# A helical minibinder against a DUF4440 protein

The target is a DUF4440 domain-containing protein from Robiginitomaculum sp.: MKFKKQITAALFVAIGYSPIAMADPDHTAGHAHEMTHEANQSDVAKTLRSYATALQANDMKTVESFVAKNGTEFTIFEGKGANIGWADYRDNHLAPELSNPDFKITKYEFTNISETVSSDWASATFAINMDYTYKGEDKTANRRGTAILKRIEGKWILTHLHTS

The starting design is a 90-residue minibinder: MEEEESAEELARKIKDEEYRRLAERVARKFDRLERRARRRGSEVLPAVRMLAQFFRIIVREGIPDPNVEMLEALDELVDRLAEVAEEEES

Predicted structure:
Amino acid sequence: MKFKKQITAALFVAIGYSPIAMADPDHTAGHAHEMTHEANQSDVAKTLRSYATALQANDMKTVESFVAKNGTEFTIFEGKGANIGWADYRDNHLAPELSNPDFKITKYEFTNISETVSSDWASATFAINMDYTYKGEDKTANRRGTAILKRIEGKWILTHLHTS
Amino acid sequence: MEEEESAEELARKIKDEEYRRLAERVARKFDRLERRARRRGSEVLPAVRMLAQFFRIIVREGIPDPNVEMLEALDELVDRLAEVAEEEES
Repeated sequence: MKFKKQITAALFVAIGYSPIAMADPDHTAGHAHEMTHEANQSDVAKTLRSYATALQANDMKTVESFVAKNGTEFTIFEGKGANIGWADYRDNHLAPELSNPDFKITKYEFTNISETVSSDWASATFAINMDYTYKGEDKTANRRGTAILKRIEGKWILTHLHTS
Repeated sequence: MEEEESAEELARKIKDEEYRRLAERVARKFDRLERRARRRGSEVLPAVRMLAQFFRIIVREGIPDPNVEMLEALDELVDRLAEVAEEEES
């Protein structure tokens, strides 16, 4: 029997979404290869980018390899929505949204990642850039993200994400 | 086992009054939630314990230059965890 958490896609709509679609298909020539040679492509930043890339590709196996997927060790807050436990997020937010034929993510990336590492813990803040289509219309959402990671058996694992 | 300063004891060392008050509030919320979750066998207990450990680290590192944005995020997070724990009790 399900909890009262019958979740809709309200997380992507409720807070901070701009209804003004600035469709800019400008793929600035010559900038597609702008690898930031910026120092500090840390293992934490690589983990965060890989999580976002995998999520954009709807590659759930790879996404799950970056998260604390057992029990309630992973938490995520998106707007006014909350999920305690990866399975809760996967089954009650991601699955409904990704199975909605009216909704498709076309870009999901984390940029401007600033992290702090202390022992086996890390935190990061970053920009979240998301493009999606909803009912045939192109939409863009730009938010801030916060992540908490723990190093487990030599690998950085996401334990918390908060988007606002 | 070495004695560890509690999160509230660490928060009291913060010089900036507004940051100190926020950190102390968050510390008290985590402490109350952890005790309640343990007593009730709540599903949130593992998450609360991990986040409380993380909170202690960021408070220690935030002396004297606090990360207010992160503390505000943790303040909201602990409230949402408490809501989940309360829903389990119904």

The site lies mostly on the target's β-strands. Binder helix 3 covers target W121, S123, I148 and T159, while helix 4 runs past target T146, F77 and I84 and meets the backbone around target G79. The loop before helix 3 reaches target T72.

All structures and binding effects described here come from computation, not measurement. Each step mutates the baseline, meaning the best design so far, and is compared with it.

## The contact faces of helices 3 and 4

Step 1 changes L to V at position 81, where the helix 4 leucine rests against target I84. After this mutation, the predicted affinity for the target is about the same, and the baseline stays. V81 touches target F77 instead, so one hydrophobic contact probably makes up for another.

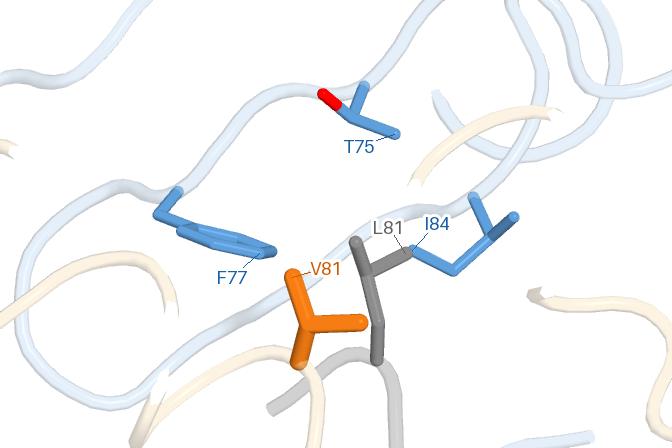
L to V at position 81, with the old side chain in gray, the new one in orange, and target T75, F77 and I84 in blue. These views use one predicted model apiece and draw its polar contacts as dashes; the description keeps to bonds found in a majority of the models.

Step 2 combines F to L at position 54 with E to I at position 76. F54, on helix 3, lies against target W121, S123 and I148, while E76, on helix 4, only grazes target H162. The pair weakens predicted binding and is dropped. The variant has no reliably modelled placement. Leucine may fill the space beside W121 less well than an aromatic ring, but either mutation could be responsible.

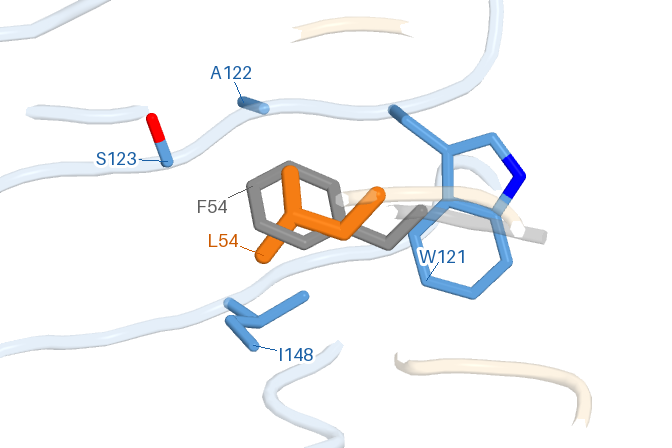
F to L at position 54, beside target W121, A122, S123 and I148.

Step 3 changes R to P at position 80. This helix 4 arginine lies on target F77 and K80 and hydrogen-bonds to the backbone of target G79 and G81. Once proline is in place, the binder is predicted to bind more loosely, so R80 stays. The bound arrangement is uncertain, but proline cannot donate those hydrogen bonds and probably also distorts the helix.

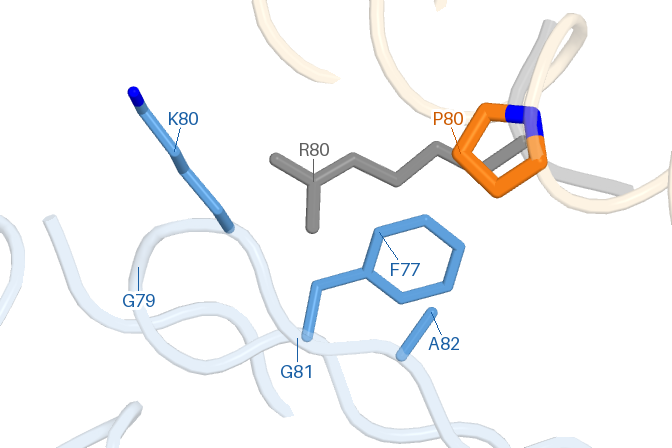
R to P at position 80, laid onto the earlier design's pose, with target F77 and G79 through A82.

Step 4 pairs E to Q at position 61 with L to R at position 81. E61, on helix 3, hydrogen-bonds to target S118, and L81 touches target I84. After these mutations, the computed affinity is lower, and neither is kept. No dependable complex emerges. A charge may suit the hydrophobic surroundings of position 81 poorly, though the change at 61 could also contribute.

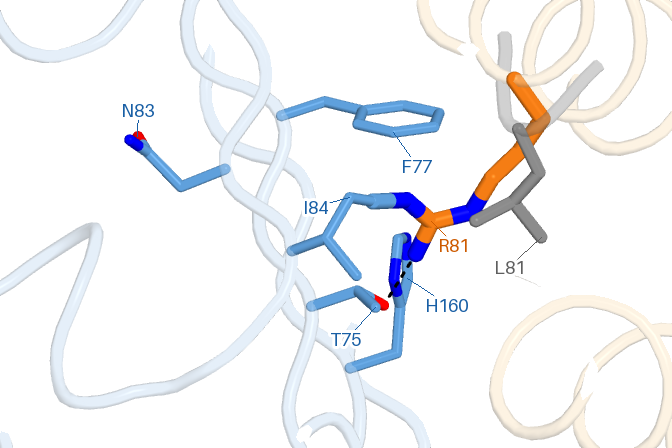
L to R at position 81, near target T75, F77, N83, I84 and H160.

## The loop before helix 3

Step 5 changes E to R at position 43, a loop residue that makes a backbone hydrogen bond to target T72. The mutation greatly improves predicted binding, and the variant becomes the baseline. R43 keeps that bond, lies against target I84 and hydrogen-bonds to its backbone. Arginine probably suits this spot because its long aliphatic stem can cover a hydrophobic side chain while its tip donates to a carbonyl.

The binder also shifts, which may account for part of the gain. Binder P46 now meets target E73 and binder M70 meets target S123, while R80 stops packing against target K80 and L81 leaves target I84.

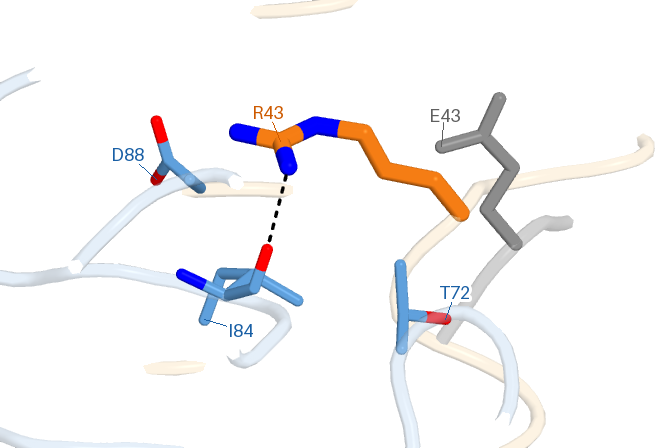
E to R at position 43, with target T72, I84 and D88.

## The helices across the target's strands

Step 6 combines I to V at position 58, on helix 3, with A to I at position 73, on helix 4. Neither original residue touches the target consistently. With both mutations in place, the binder is predicted to bind more tightly, and both carry forward. V58 still has no lasting contact, but I73 reaches target T146. The larger side chain plausibly fills a gap, although its effect is not separated from that of V58.

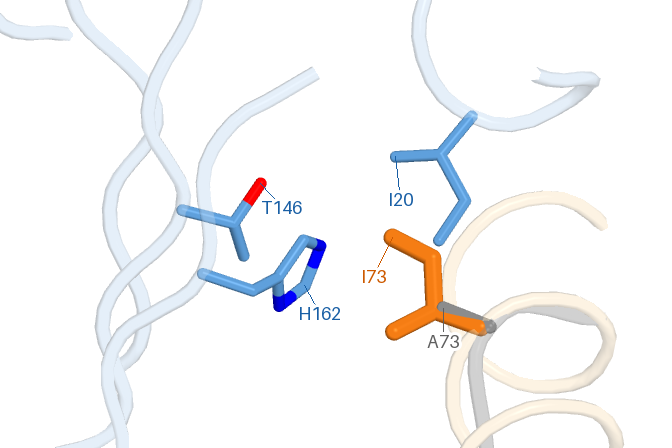
A to I at position 73, with the old binder laid onto the new pose, near target I20, T146 and H162.

Step 7 changes R to E at position 80 and L to K at position 81. In the baseline both residues touch target F77, and R80 hydrogen-bonds to the target backbone from G79 to G81. After these mutations, the expected affinity is far lower, and the baseline stands. The variant cannot be placed reliably. Glutamate cannot donate to backbone carbonyls, and lysine puts a charge in a hydrophobic contact, so both may cost something.

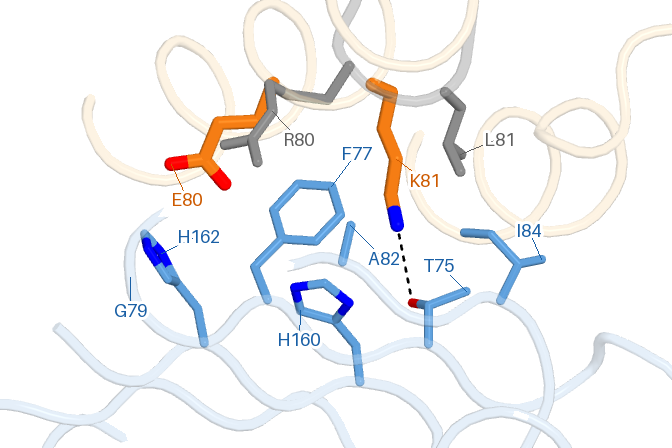
R to E at position 80 and L to K at position 81, among target residues including F77, G79 and I84.

Step 8 makes two helix 4 mutations, E to L at position 69 and E to M at position 76. Neither glutamate has a persistent contact in this baseline, although E69 forms a salt bridge with target R144 in the starting design. The pair sharply weakens predicted binding and is discarded. The model settles on no trustworthy arrangement, and the contacts do not explain the loss.

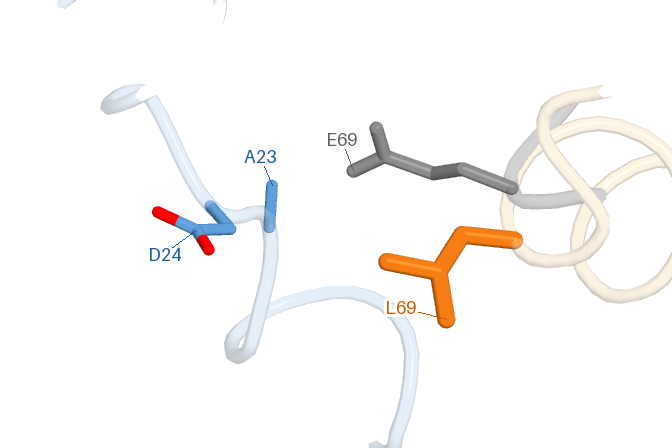
E to L at position 69, laid onto the earlier design's pose, near target A23 and D24.

Step 9 combines F to L at position 54 with R to L at position 80. F54 touches target W121, S123 and I148, while R80 engages target F77 and the nearby backbone. With the two leucines, the binder is modelled as binding much more loosely, so neither is kept. L54 retains W121 and I148 but loses S123, and L80 retains F77 without the hydrogen bonds. Hydrophobic contact alone seems insufficient at one or both positions.

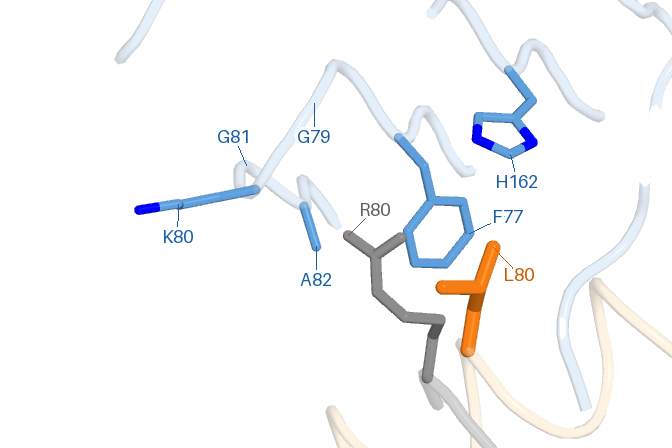
R to L at position 80, beside target F77, G79 through A82, and H162.

Step 10 changes E to Y at position 69, which has no stable partner, and L to A at position 81, which touches target F77. After these mutations, the predicted affinity is far lower, and the baseline is unchanged. Y69 meets target T125 and hydrogen-bonds to target R144, and A81 still touches F77.

The binder shifts, bringing its P46, A47 and M50 against target T72, T75 and H160, respectively. R43 loses its backbone bond to T72, and P46 and M50 leave target E73. The new contacts apparently fail to repay the shift or the smaller side chain at 81.

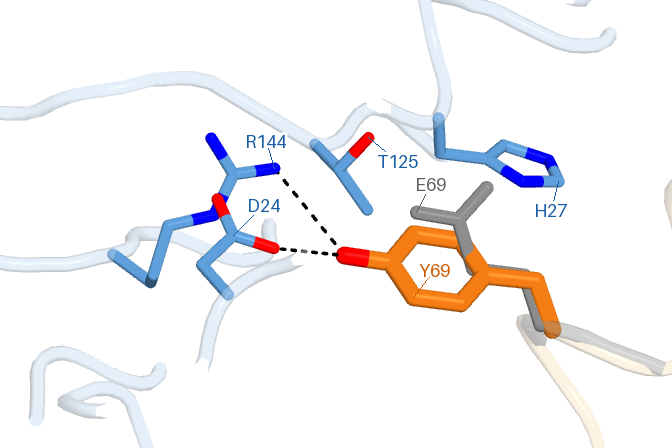
E to Y at position 69, with the old binder laid onto the new pose, near target D24, H27, T125 and R144.

## The patches around target W121 and H160

Step 11 pairs F to H at position 54 with M to R at position 70. F54 sits against target W121, S123 and I148, and M70, on helix 4, also touches S123. The pair greatly weakens computed binding and is dropped. H54 loses W121, while R70 hydrogen-bonds to S123. Binder P46 and E61 also lose their packing against target E73 and S118, respectively. Polar replacements may be costly to bury here, though neither is tested alone.

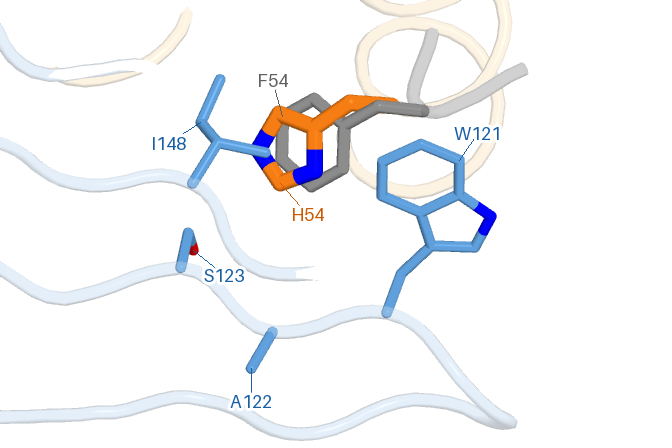
F to H at position 54, with target W121, A122, S123 and I148.

Step 12 changes M to A at position 50 and L to Q at position 77. M50, on helix 3, contacts target E73, W121 and T159, and L77, on helix 4, contacts target F77 and H160. Once both are replaced, the binder is predicted to bind far more loosely, and the baseline stays. A50 only brushes W121, whereas Q77 keeps the leucine's partners and adds a hydrogen bond to H160. A gap at 50 or the burial of an amide at 77 could explain the loss.

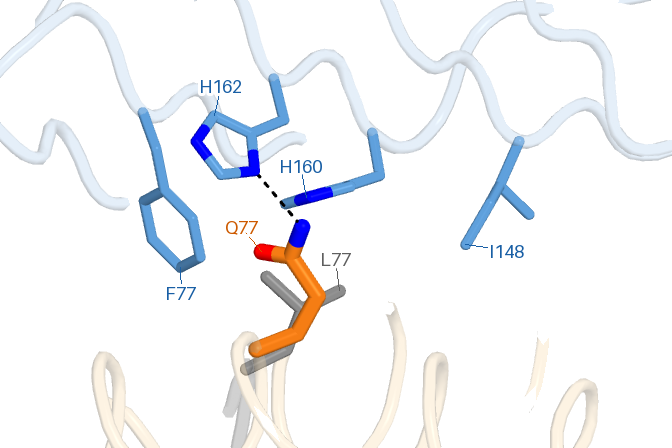
L to Q at position 77, near target F77, I148, H160 and H162.

Step 13 changes M to N at position 50 and L to A at position 77, starting from the same contacts, M50 with target E73, W121 and T159 and L77 with target F77 and H160. After these mutations, the predicted affinity is higher, and both join the baseline. N50 keeps the methionine's partners and adds a hydrogen bond to T159, while A77 keeps F77 and gives up H160. Asparagine may match this partly polar patch better, but alanine could also ease the fit of helix 4.

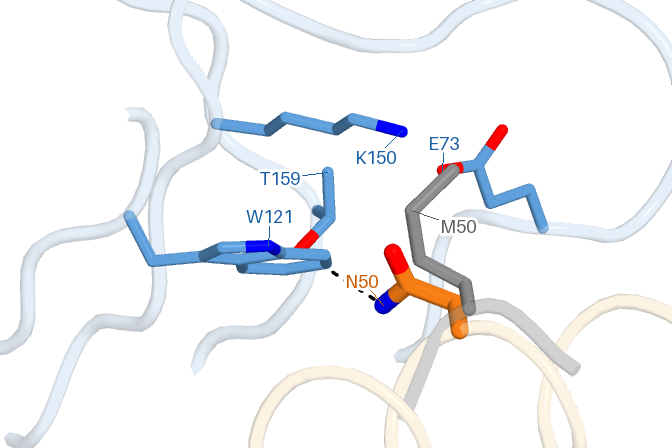
M to N at position 50, beside target E73, W121, K150 and T159.

## The target loops around T72 and G79

Step 14 combines P to K at position 46, on helix 3, with E to K at position 76. P46 now only skims target T72 and E73, as E76 does target H162. The pair weakens predicted binding and is not kept. K46 remains marginal, and K76 has no consistent contact. These small differences leave the result unexplained.

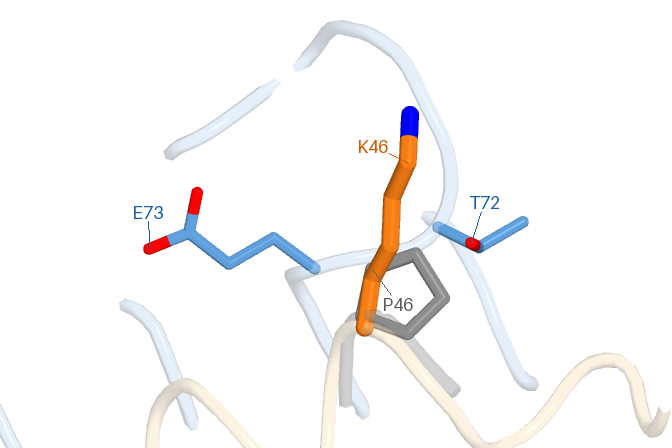
P to K at position 46, near target T72 and E73.

Step 15 changes R to E at position 80 on its own. The arginine rests on target F77 and hydrogen-bonds to the backbone of target G79 and G81. With glutamate there, the binder is expected to bind more loosely, so R80 remains. E80 still touches F77 but lacks the backbone bonds, suggesting that those bonds or the positive charge matter beyond the packing.

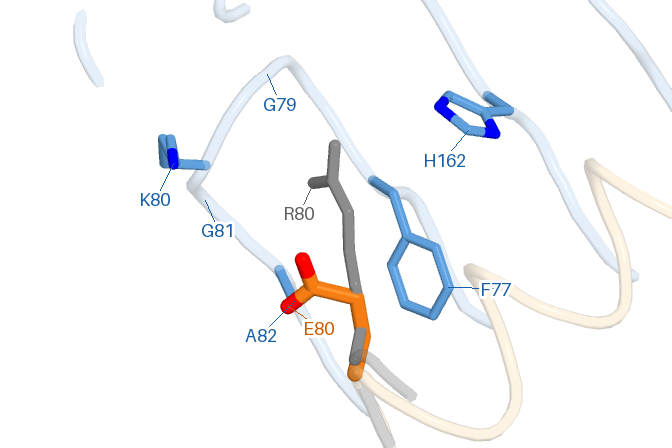
R to E at position 80, with target F77, G79 through A82, and H162.

## The whole interface

The best design overall comes from step 13: MEEEESAEELARKIKDEEYRRLAERVARKFDRLERRARRRGSRVLPAVRNLAQFFRIVVREGIPDPNVEMLEILDEAVDRLAEVAEEEES

It carries R43, N50, V58, I73 and A77. Its predicted binding is far better than that of the starting design, and its interface is modelled with confidence.

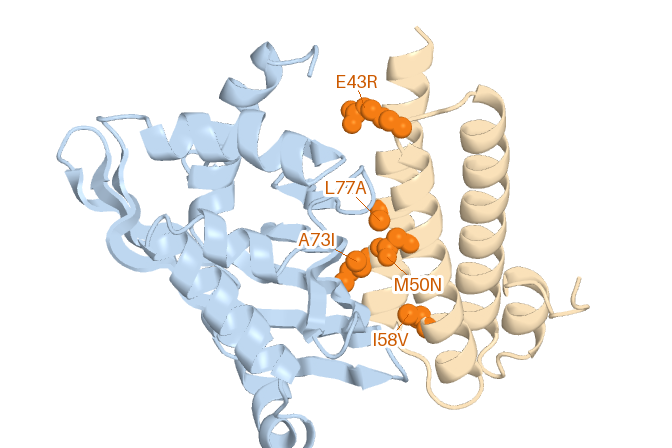
The final complex, with the target in pale blue, the binder in pale orange, and side chains that differ from the start as orange spheres.

The predictions favor arginine at binder positions 43 and 80, where it both covers a hydrophobic target residue (I84 and F77, respectively) and hydrogen-bonds to the target backbone. Single mutations support both choices. On helix 3, they favor surrounding target W121 with an aromatic F54, with Q53 and I57, and with N50, whose amide also reaches target T159. On helix 4, they favor nonpolar residues: M70 against target S123, I73 against T146, and A77 and L81 against F77, with valine tolerated at 81 in the starting design. N50 is supported only together with A77, and I73 only with V58. Binder E61 and E69 add polar links to target S118 and R144.

The predictions argue against proline or glutamate at 80. With less certainty, since these mutations come in pairs, they also disfavor replacing F54 or either glutamate at 69 and 76, placing a positive charge or alanine at 81, and combining alanine at 50 with glutamine at 77.